# Fitting a helix to a DUF1232 protein

A phenylalanine projects from a helix near the start of our target, a DUF1232 domain-containing protein from Halanaerobium. Leucines and a tyrosine surround it, with a lysine toward one end of the site and a cluster of aspartates toward the other.

The target sequence: MKKKLEKFIKELAKTIDNDDLESIKKESERWQSKNKGKELLSNLVFYFKFFYNTIVDFLSNKENVSWGAAAISAAVLLYIINPQDLIPDYITVAGYADDMLVISLFYPVVKDYKT

The starting minibinder, 70 residues long: QSEDERLDRYLRLLMAQHLAYKIARRAREAGGENPEEFREEFRELLREYSDDDDARAIIREHFDYAFADQ

Predicted complex (target, then binder):
């Protein structure tokens, strides 16, 4: 599971372009507004904001944010945001645990890229 | 189905959804210009998922979204 998720997020990041960053930024703002007051999601919301701020910083031309950091952050956010209502229920995986696993894999990577 | 197979299916559908949305977003931003170019992009994507009815359904949903306003 862990290696497969890591590989997928890297592959998803390769498909990201600048228009995707703008779109994911807007979707991320909607996601945060929808989930802000949900205490059971507080850790997820906290780390979601880290990846969101990375995209915002990149799009604002801030120093120390590489394309790689922005693209990976966008892929992580897209994985978390993606609604499962178009994906059949029998395929659905655990949402929170998988999201936190993806975060644990890529938070250190993106944090290092920003330094 | 095994957890591994469910994950493979989920990730495959997630990628299909993302790729279809990219085309649809560009088509809507184009405001009706170059409709045949975008239709061909959707056809190419459908060919990549020729044996996956769930993915093809997702791609068709995004095609409908792309051209809803005409």
């Amino acid at each position: 599971m862990k290696k497969k998720l890591e590989k997928f997020i890297k592959e998803l990041a390769k498909t990201i372009d600048n228009d995707d960053l703008e779109s994911i930024k807007k979707e991320s703002e909607r996601w945060q507004s929808k989930n802000k007051g949900k205490e059971l999601l507080s850790n997820l919301v906290f780390y979601f904001k880290f990846f969101y701020n990375t995209i915002v910083d990149f799009l604002s031309n801030k120093e120390n944010v590489s394309w790689g950091a922005a693209a990976i952050s966008a892929a992580v956010l897209l994985y978390i945001i993606n609604p499962q209502d178009l994906i059949p229920d029998y395929i659905t995986v655990a949402g929170y645990a998988d999201d936190m696993l993806v975060i644990s894999l890529f938070y250190p990577v993106v944090k290092d890229y920003k330094t | 189905q095994s957890e591994d197979e469910r994950l493979d299916r989920y990730l495959r559908l997630l990628m299909a959804q993302h790729l279809a949305y990219k085309i649809a977003r560009r088509a809507r931003e184009a405001g009706g210009e170059n409709p045949e170019e975008f239709r061909e992009e959707f056809r190419e994507l459908l060919r990549e998922y020729s044996d996956d009815d769930d993915a093809r359904a997702i791609i068709r949903e995004h095609f409908d979204y792309a051209f809803a306003d005409q």

All structures and outcomes here are computed from models of the interface, not measured.

The binder's first helix lies along the site, setting Leu11, Leu14 and Met15 against that phenylalanine, target Phe8. Each design introduces mutations into the parent sequence, meaning the best binder so far.

## Design 1

What happens if we change Tyr10 to Val and Leu13 to Pro? Predicted affinity decreases. Tyr10 touches target Tyr79, Gln84, Ile87 and Val93, whereas the smaller valine reaches only Val93 and Ala94. Position 13 trades target Ile87 for Tyr90, and binder Asp4 loses its salt bridge to target Lys4. Proline may also strain the helix, since it lacks a backbone amide hydrogen.

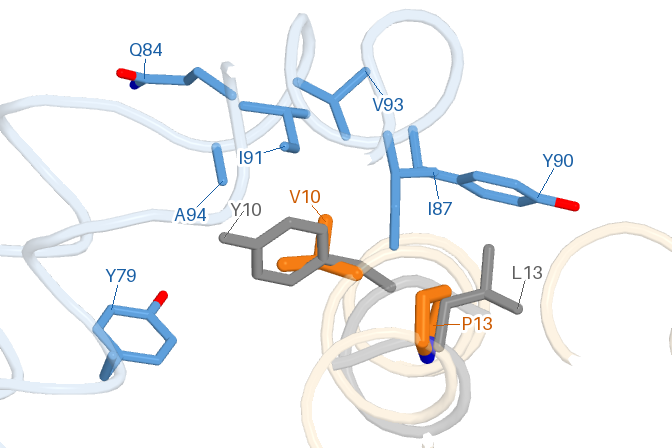
Tyr10 to Val and Leu13 to Pro near target Tyr79, Ile87 and Val93, with old side chains gray, new ones orange and target residues blue. Throughout, dashed lines are the polar contacts of just the one model drawn; the text counts only contacts that most of the models share.

## Design 2

How about Leu11 to Val with His18 to Lys? The predicted loss is large. In the parent sequence, Leu11 rests against target Lys4 and Phe8, while His18 meets target Leu12 and Leu78 and hydrogen-bonds to Thr15. The mutant cannot be placed reliably, so there are no new contacts to read. A charge beside those leucines could be costly, as could the shorter valine.

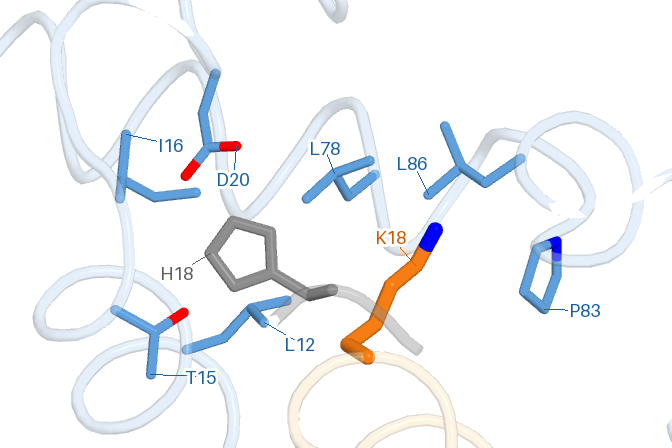
His18 to Lys near target Leu12, Thr15 and Leu78.

## Design 3

Where do Tyr10 to Lys and Gln17 to Asn take us? This design outperforms the parent sequence in silico. Lys10 keeps contact with target Tyr79 and Ile87 and adds a salt bridge to Asp98, a setting suited to a hydrocarbon stem with a charged tip. Gln17 only grazes the target, but Asn17 hydrogen-bonds to target Asn82 and leans on Leu86. Either mutation may be responsible, and both carry forward.

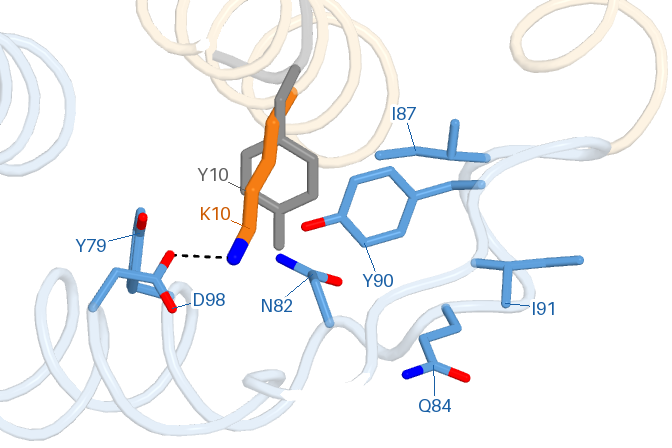
Tyr10 to Lys near target Tyr79, Ile87 and Asp98.

## Design 4

What would you expect from Leu7 to Glu and Arg25 to His? The pair is computed to be unfavorable. Leu7 touches target Met1, Lys4 and Leu5. Glutamate keeps only Met1 of these and, despite a new hydrogen bond to target Tyr79, sits near the like-charged Asp98. His25 loses arginine's salt bridge to target Asp20, so both mutations plausibly worsen the match of charges.

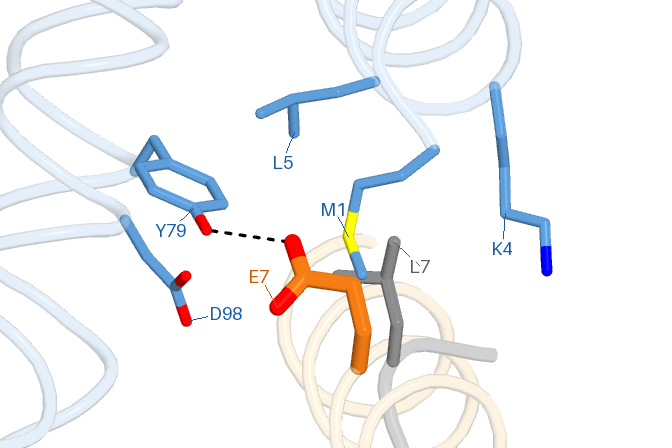
Leu7 to Glu near target Met1, Tyr79 and Asp98.

## Design 5

Suppose we change Leu13 to Val and Leu14 to Ile: what follows? Predicted affinity is about the same, and the parent sequence stays. Val13 retains target Ile87 and adds Leu86, while Ile14 retains target Phe8 and Tyr79 but leaves Asn82 and Leu86. The nonpolar surface apparently remains about as well covered.

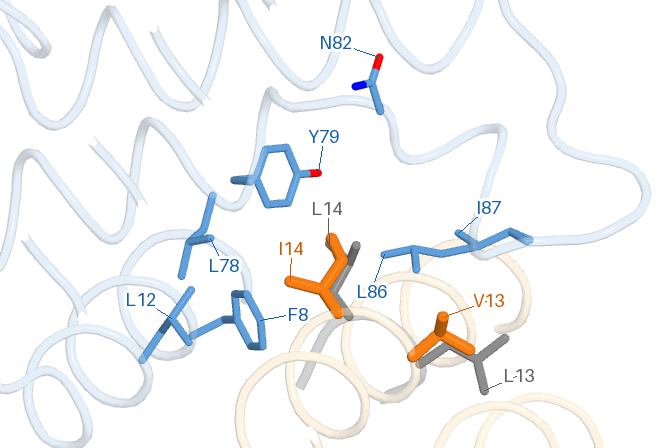
Leu13 to Val and Leu14 to Ile near target Phe8, Tyr79 and Ile87.

## Design 6

How does the site respond to Leu11 to His and Leu14 to Asn? Predicted affinity is lower. His11 keeps target Lys4 and Phe8 and adds Leu5 and Tyr79. Asn14 gives up target Tyr79 and Leu86 but hydrogen-bonds to the backbone of Leu78. These new contacts may not repay the cost of stripping water from polar side chains.

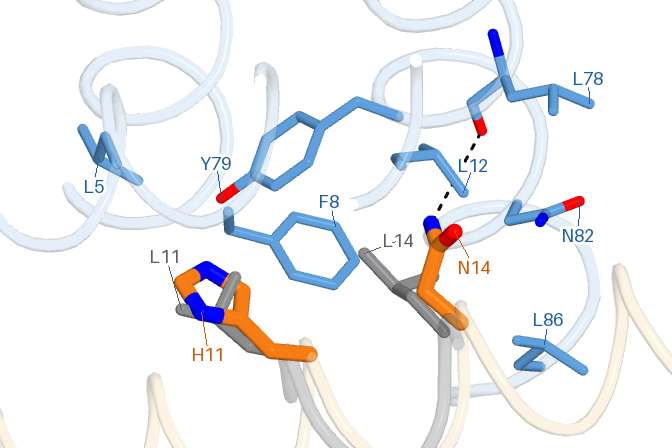
Leu11 to His and Leu14 to Asn near target Phe8, Leu78 and Tyr79.

## Design 7

What comes of Asp4 to Glu and His18 to Asn? Predicted affinity decreases sharply. Glu4 preserves the salt bridge to target Lys4. Asn18 still touches target Leu12 and hydrogen-bonds to Thr15, but no longer reaches Leu78. This suggests that histidine's ring matters beyond its hydrogen bond, although contacts also shift elsewhere and neither mutation is tested alone.

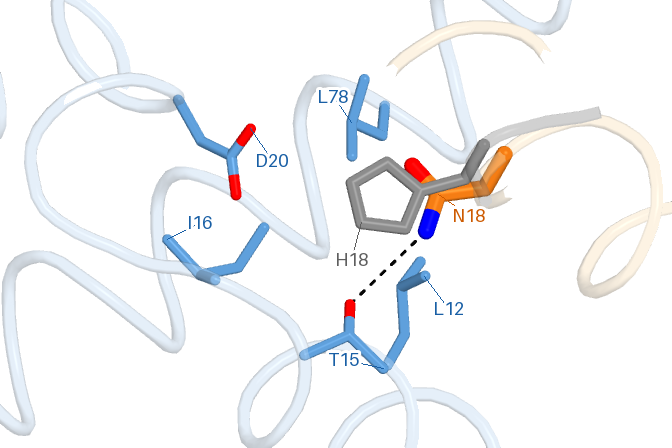
His18 to Asn near target Leu12, Thr15 and Leu78.

## Design 8

And if Leu13 to Val comes with Lys22 to Glu? The design underperforms badly in silico. Lys22 forms salt bridges with target Asp17 and Asp20 and a hydrogen bond to the backbone of Thr15. Glutamate loses these and faces the aspartates with their own charge. Val13 still meets target Ile87 and is tolerated in design 5, making the charge reversal the likelier cause.

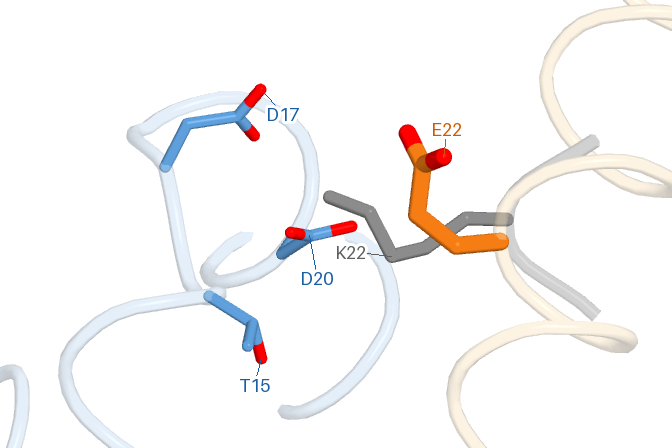
Lys22 to Glu near target Thr15, Asp17 and Asp20.

## Design 9

What do Glu3 to Pro and Arg6 to Leu do at the start of the helix? They bring a predicted gain, and both join the parent sequence. Arg6 has no consistent partner, whereas Leu6 lies against target Tyr90. Pro3 gives up glutamate's contact with target Met1. Covering the tyrosine ring may help, and proline is generally comfortable in a helix's first turn, but we cannot separate their effects.

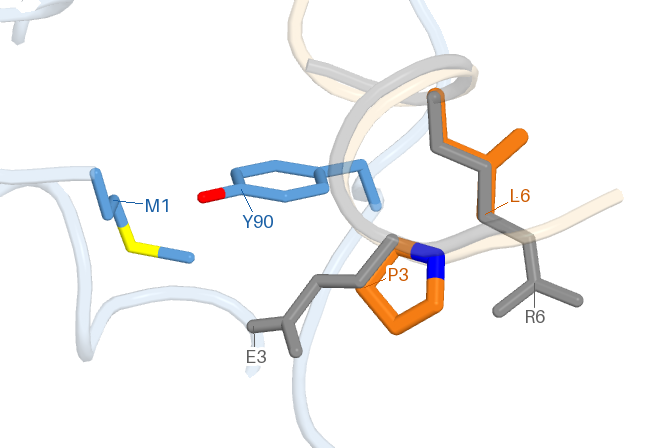
Glu3 to Pro and Arg6 to Leu with target Met1 and Tyr90.

## Design 10

How would you judge Leu11 to Phe with Leu19 to Glu? It is computed to be strongly unfavorable. Phe11 keeps leucine's contacts with target Lys4, Phe8 and Tyr79 and adds Leu5, while position 19 loses target Thr15. The contacts hardly explain so large an effect. Crowding by the ring and an extra acid near the target's acidic end are both possibilities.

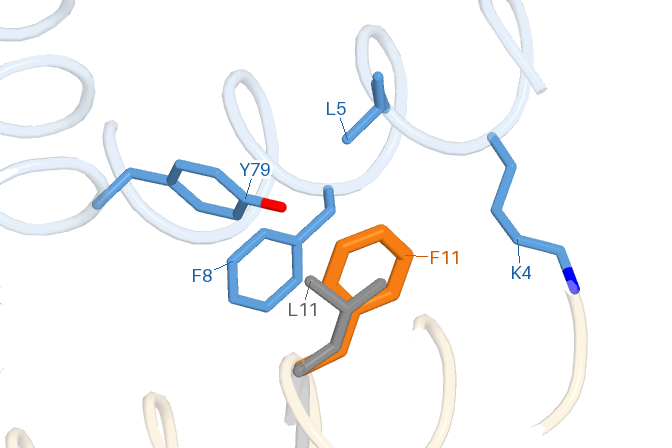
Leu11 to Phe near target Leu5, Phe8 and Tyr79.

## Design 11

What about Arg9 to His with Leu14 to Ile? Predicted affinity barely moves, so neither is kept. Position 9 has no lasting target contact before or after. Ile14 loses target Asn82 but holds Phe8 and Tyr79, probably the more important partners.

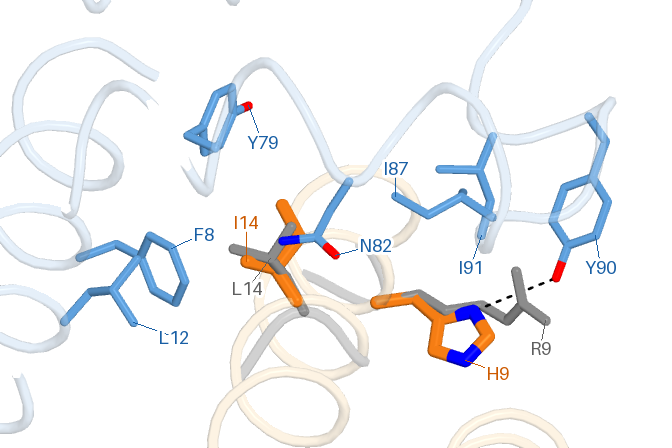
Arg9 to His and Leu14 to Ile with target Phe8, Tyr79 and Tyr90.

## Design 12

What results from Leu11 to Asn and Tyr21 to Lys? The design roughly ties in silico with the parent sequence, which stays. Asn11 keeps target Phe8 but lets go of Lys4 and Tyr79. Position 21 exchanges contact with target Ser23 for a salt bridge to Glu27. The mutations might offset each other, or each might matter little.

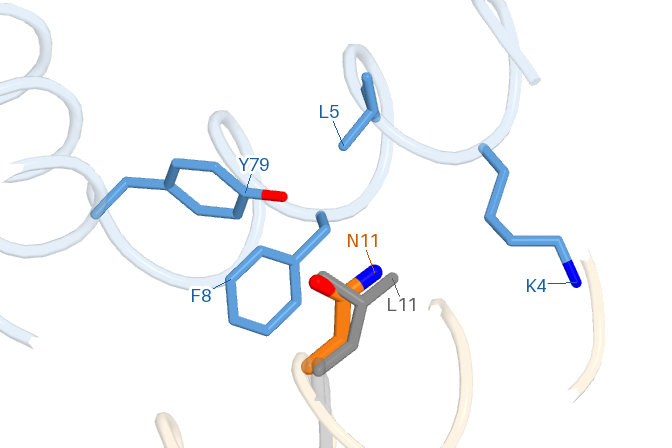
Leu11 to Asn near target Lys4, Phe8 and Tyr79.

## Design 13

What if Leu11 to Asn is paired with Leu14 to Ile instead? There is no clear predicted gain or loss, and neither carries forward. Asn11 again touches only target Phe8, and Ile14 keeps leucine's partners. Asparagine therefore seems tolerable without the Lys21 salt bridge. In both designs binder Met15 gains contact with target Thr15, which may compensate.

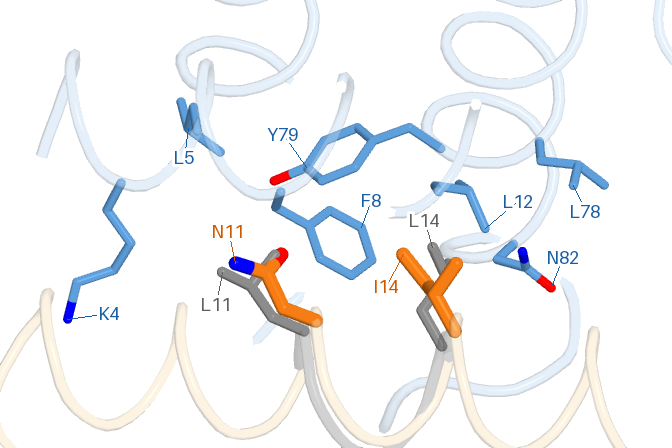
Leu11 to Asn and Leu14 to Ile near target Phe8, Tyr79 and Asn82.

## Design 14

How do Leu14 to Ile and Arg26 to Lys fare? They are computed to be about neutral, leaving the parent sequence in place. Isoleucine meets target Phe8, Tyr79 and Asn82 just as leucine does. Position 26 keeps its positive charge and has no regular target partner either way.

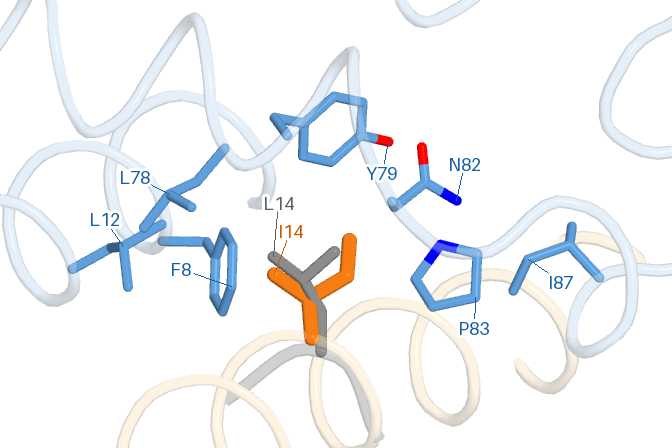
Leu14 to Ile near target Phe8, Tyr79 and Asn82.

## Design 15

What is your guess for Leu7 to Trp and Lys22 to Phe? Predicted affinity is far lower. Trp7 keeps target Met1 but loses Leu5. Phe22 touches target Asp20, Ile24 and Leu78, yet cannot supply lysine's salt bridges or hydrogen bond. The binder shifts, and its Lys10 and Leu11 leave target Tyr79. Losing the charge fits design 8, though the bulky tryptophan may contribute.

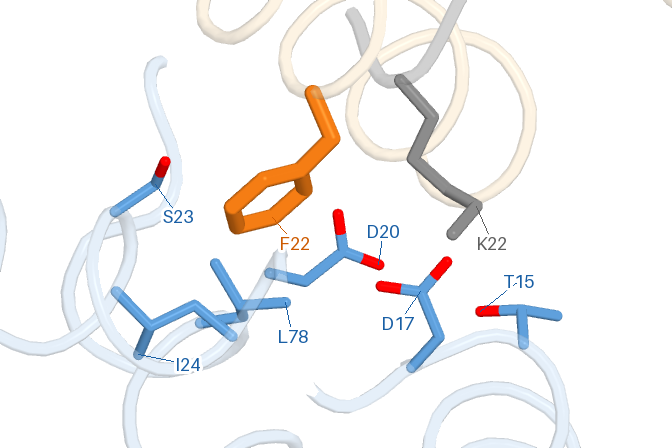
Lys22 to Phe near target Asp17, Asp20 and Ile24.

## Design 16

Where do Leu14 to Ile and Glu48 to Arg leave us? Predicted affinity is essentially unchanged, and neither is adopted. Ile14 again preserves contact with target Phe8, Tyr79 and Asn82. Position 48, on the binder's second helix, makes no persistent target contact with either charge.

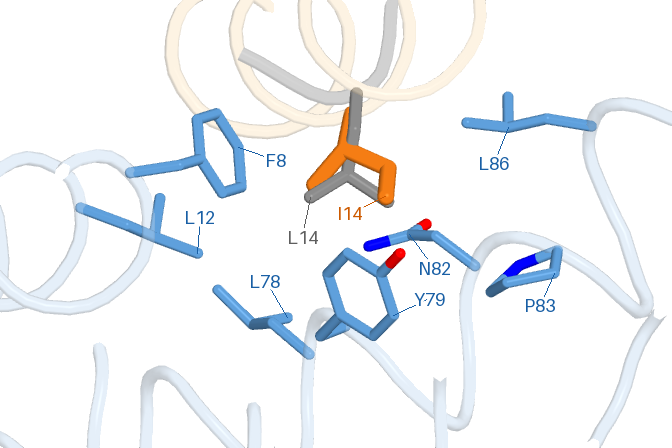
Leu14 to Ile among target Phe8, Leu78 and Tyr79.

## What the target asks of a binder

The best overall is design 9, which outperforms the starting binder in silico and has a confidently predicted interface. It carries Glu3 to Pro, Arg6 to Leu, Tyr10 to Lys and Gln17 to Asn.

Its sequence: QSPDELLDRKLRLLMANHLAYKIARRAREAGGENPEEFREEFRELLREYSDDDDARAIIREHFDYAFADQ

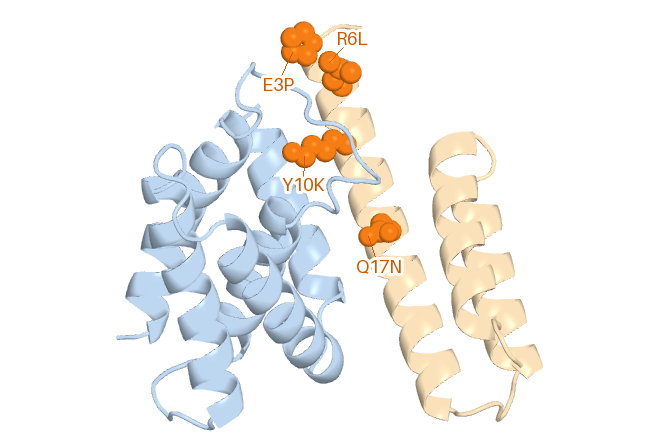
The final complex, with the target pale blue, the binder pale orange and side chains that differ from the start as orange spheres.

So what do the predictions favor? Because the mutations come in pairs, each answer is an inference. The binder's first helix carries the interface, with a nonpolar center of Leu11, Leu14 and Met15 around target Phe8. Position 14 accepts leucine or isoleucine, and position 13 leucine or valine. Position 11 tolerates asparagine, whereas designs with valine, histidine or phenylalanine there underperform.

Toward one end, the predictions favor His18 spanning target Leu12, Thr15 and Leu78, Leu19 against target Thr15, and positive Lys22 and Arg25 facing target Asp17 and Asp20. Toward the other, they favor Lys10 reaching target Asp98, Leu6 on target Tyr90 and Leu7 on target Met1 and Leu5, while acids at positions 4 and 8 pair with target Lys4.

They disfavor proline in mid-helix, acids beside the target's aspartates and a polar residue at position 14. Every design that replaces binder His18, Leu19 or Lys22 shows a large predicted loss.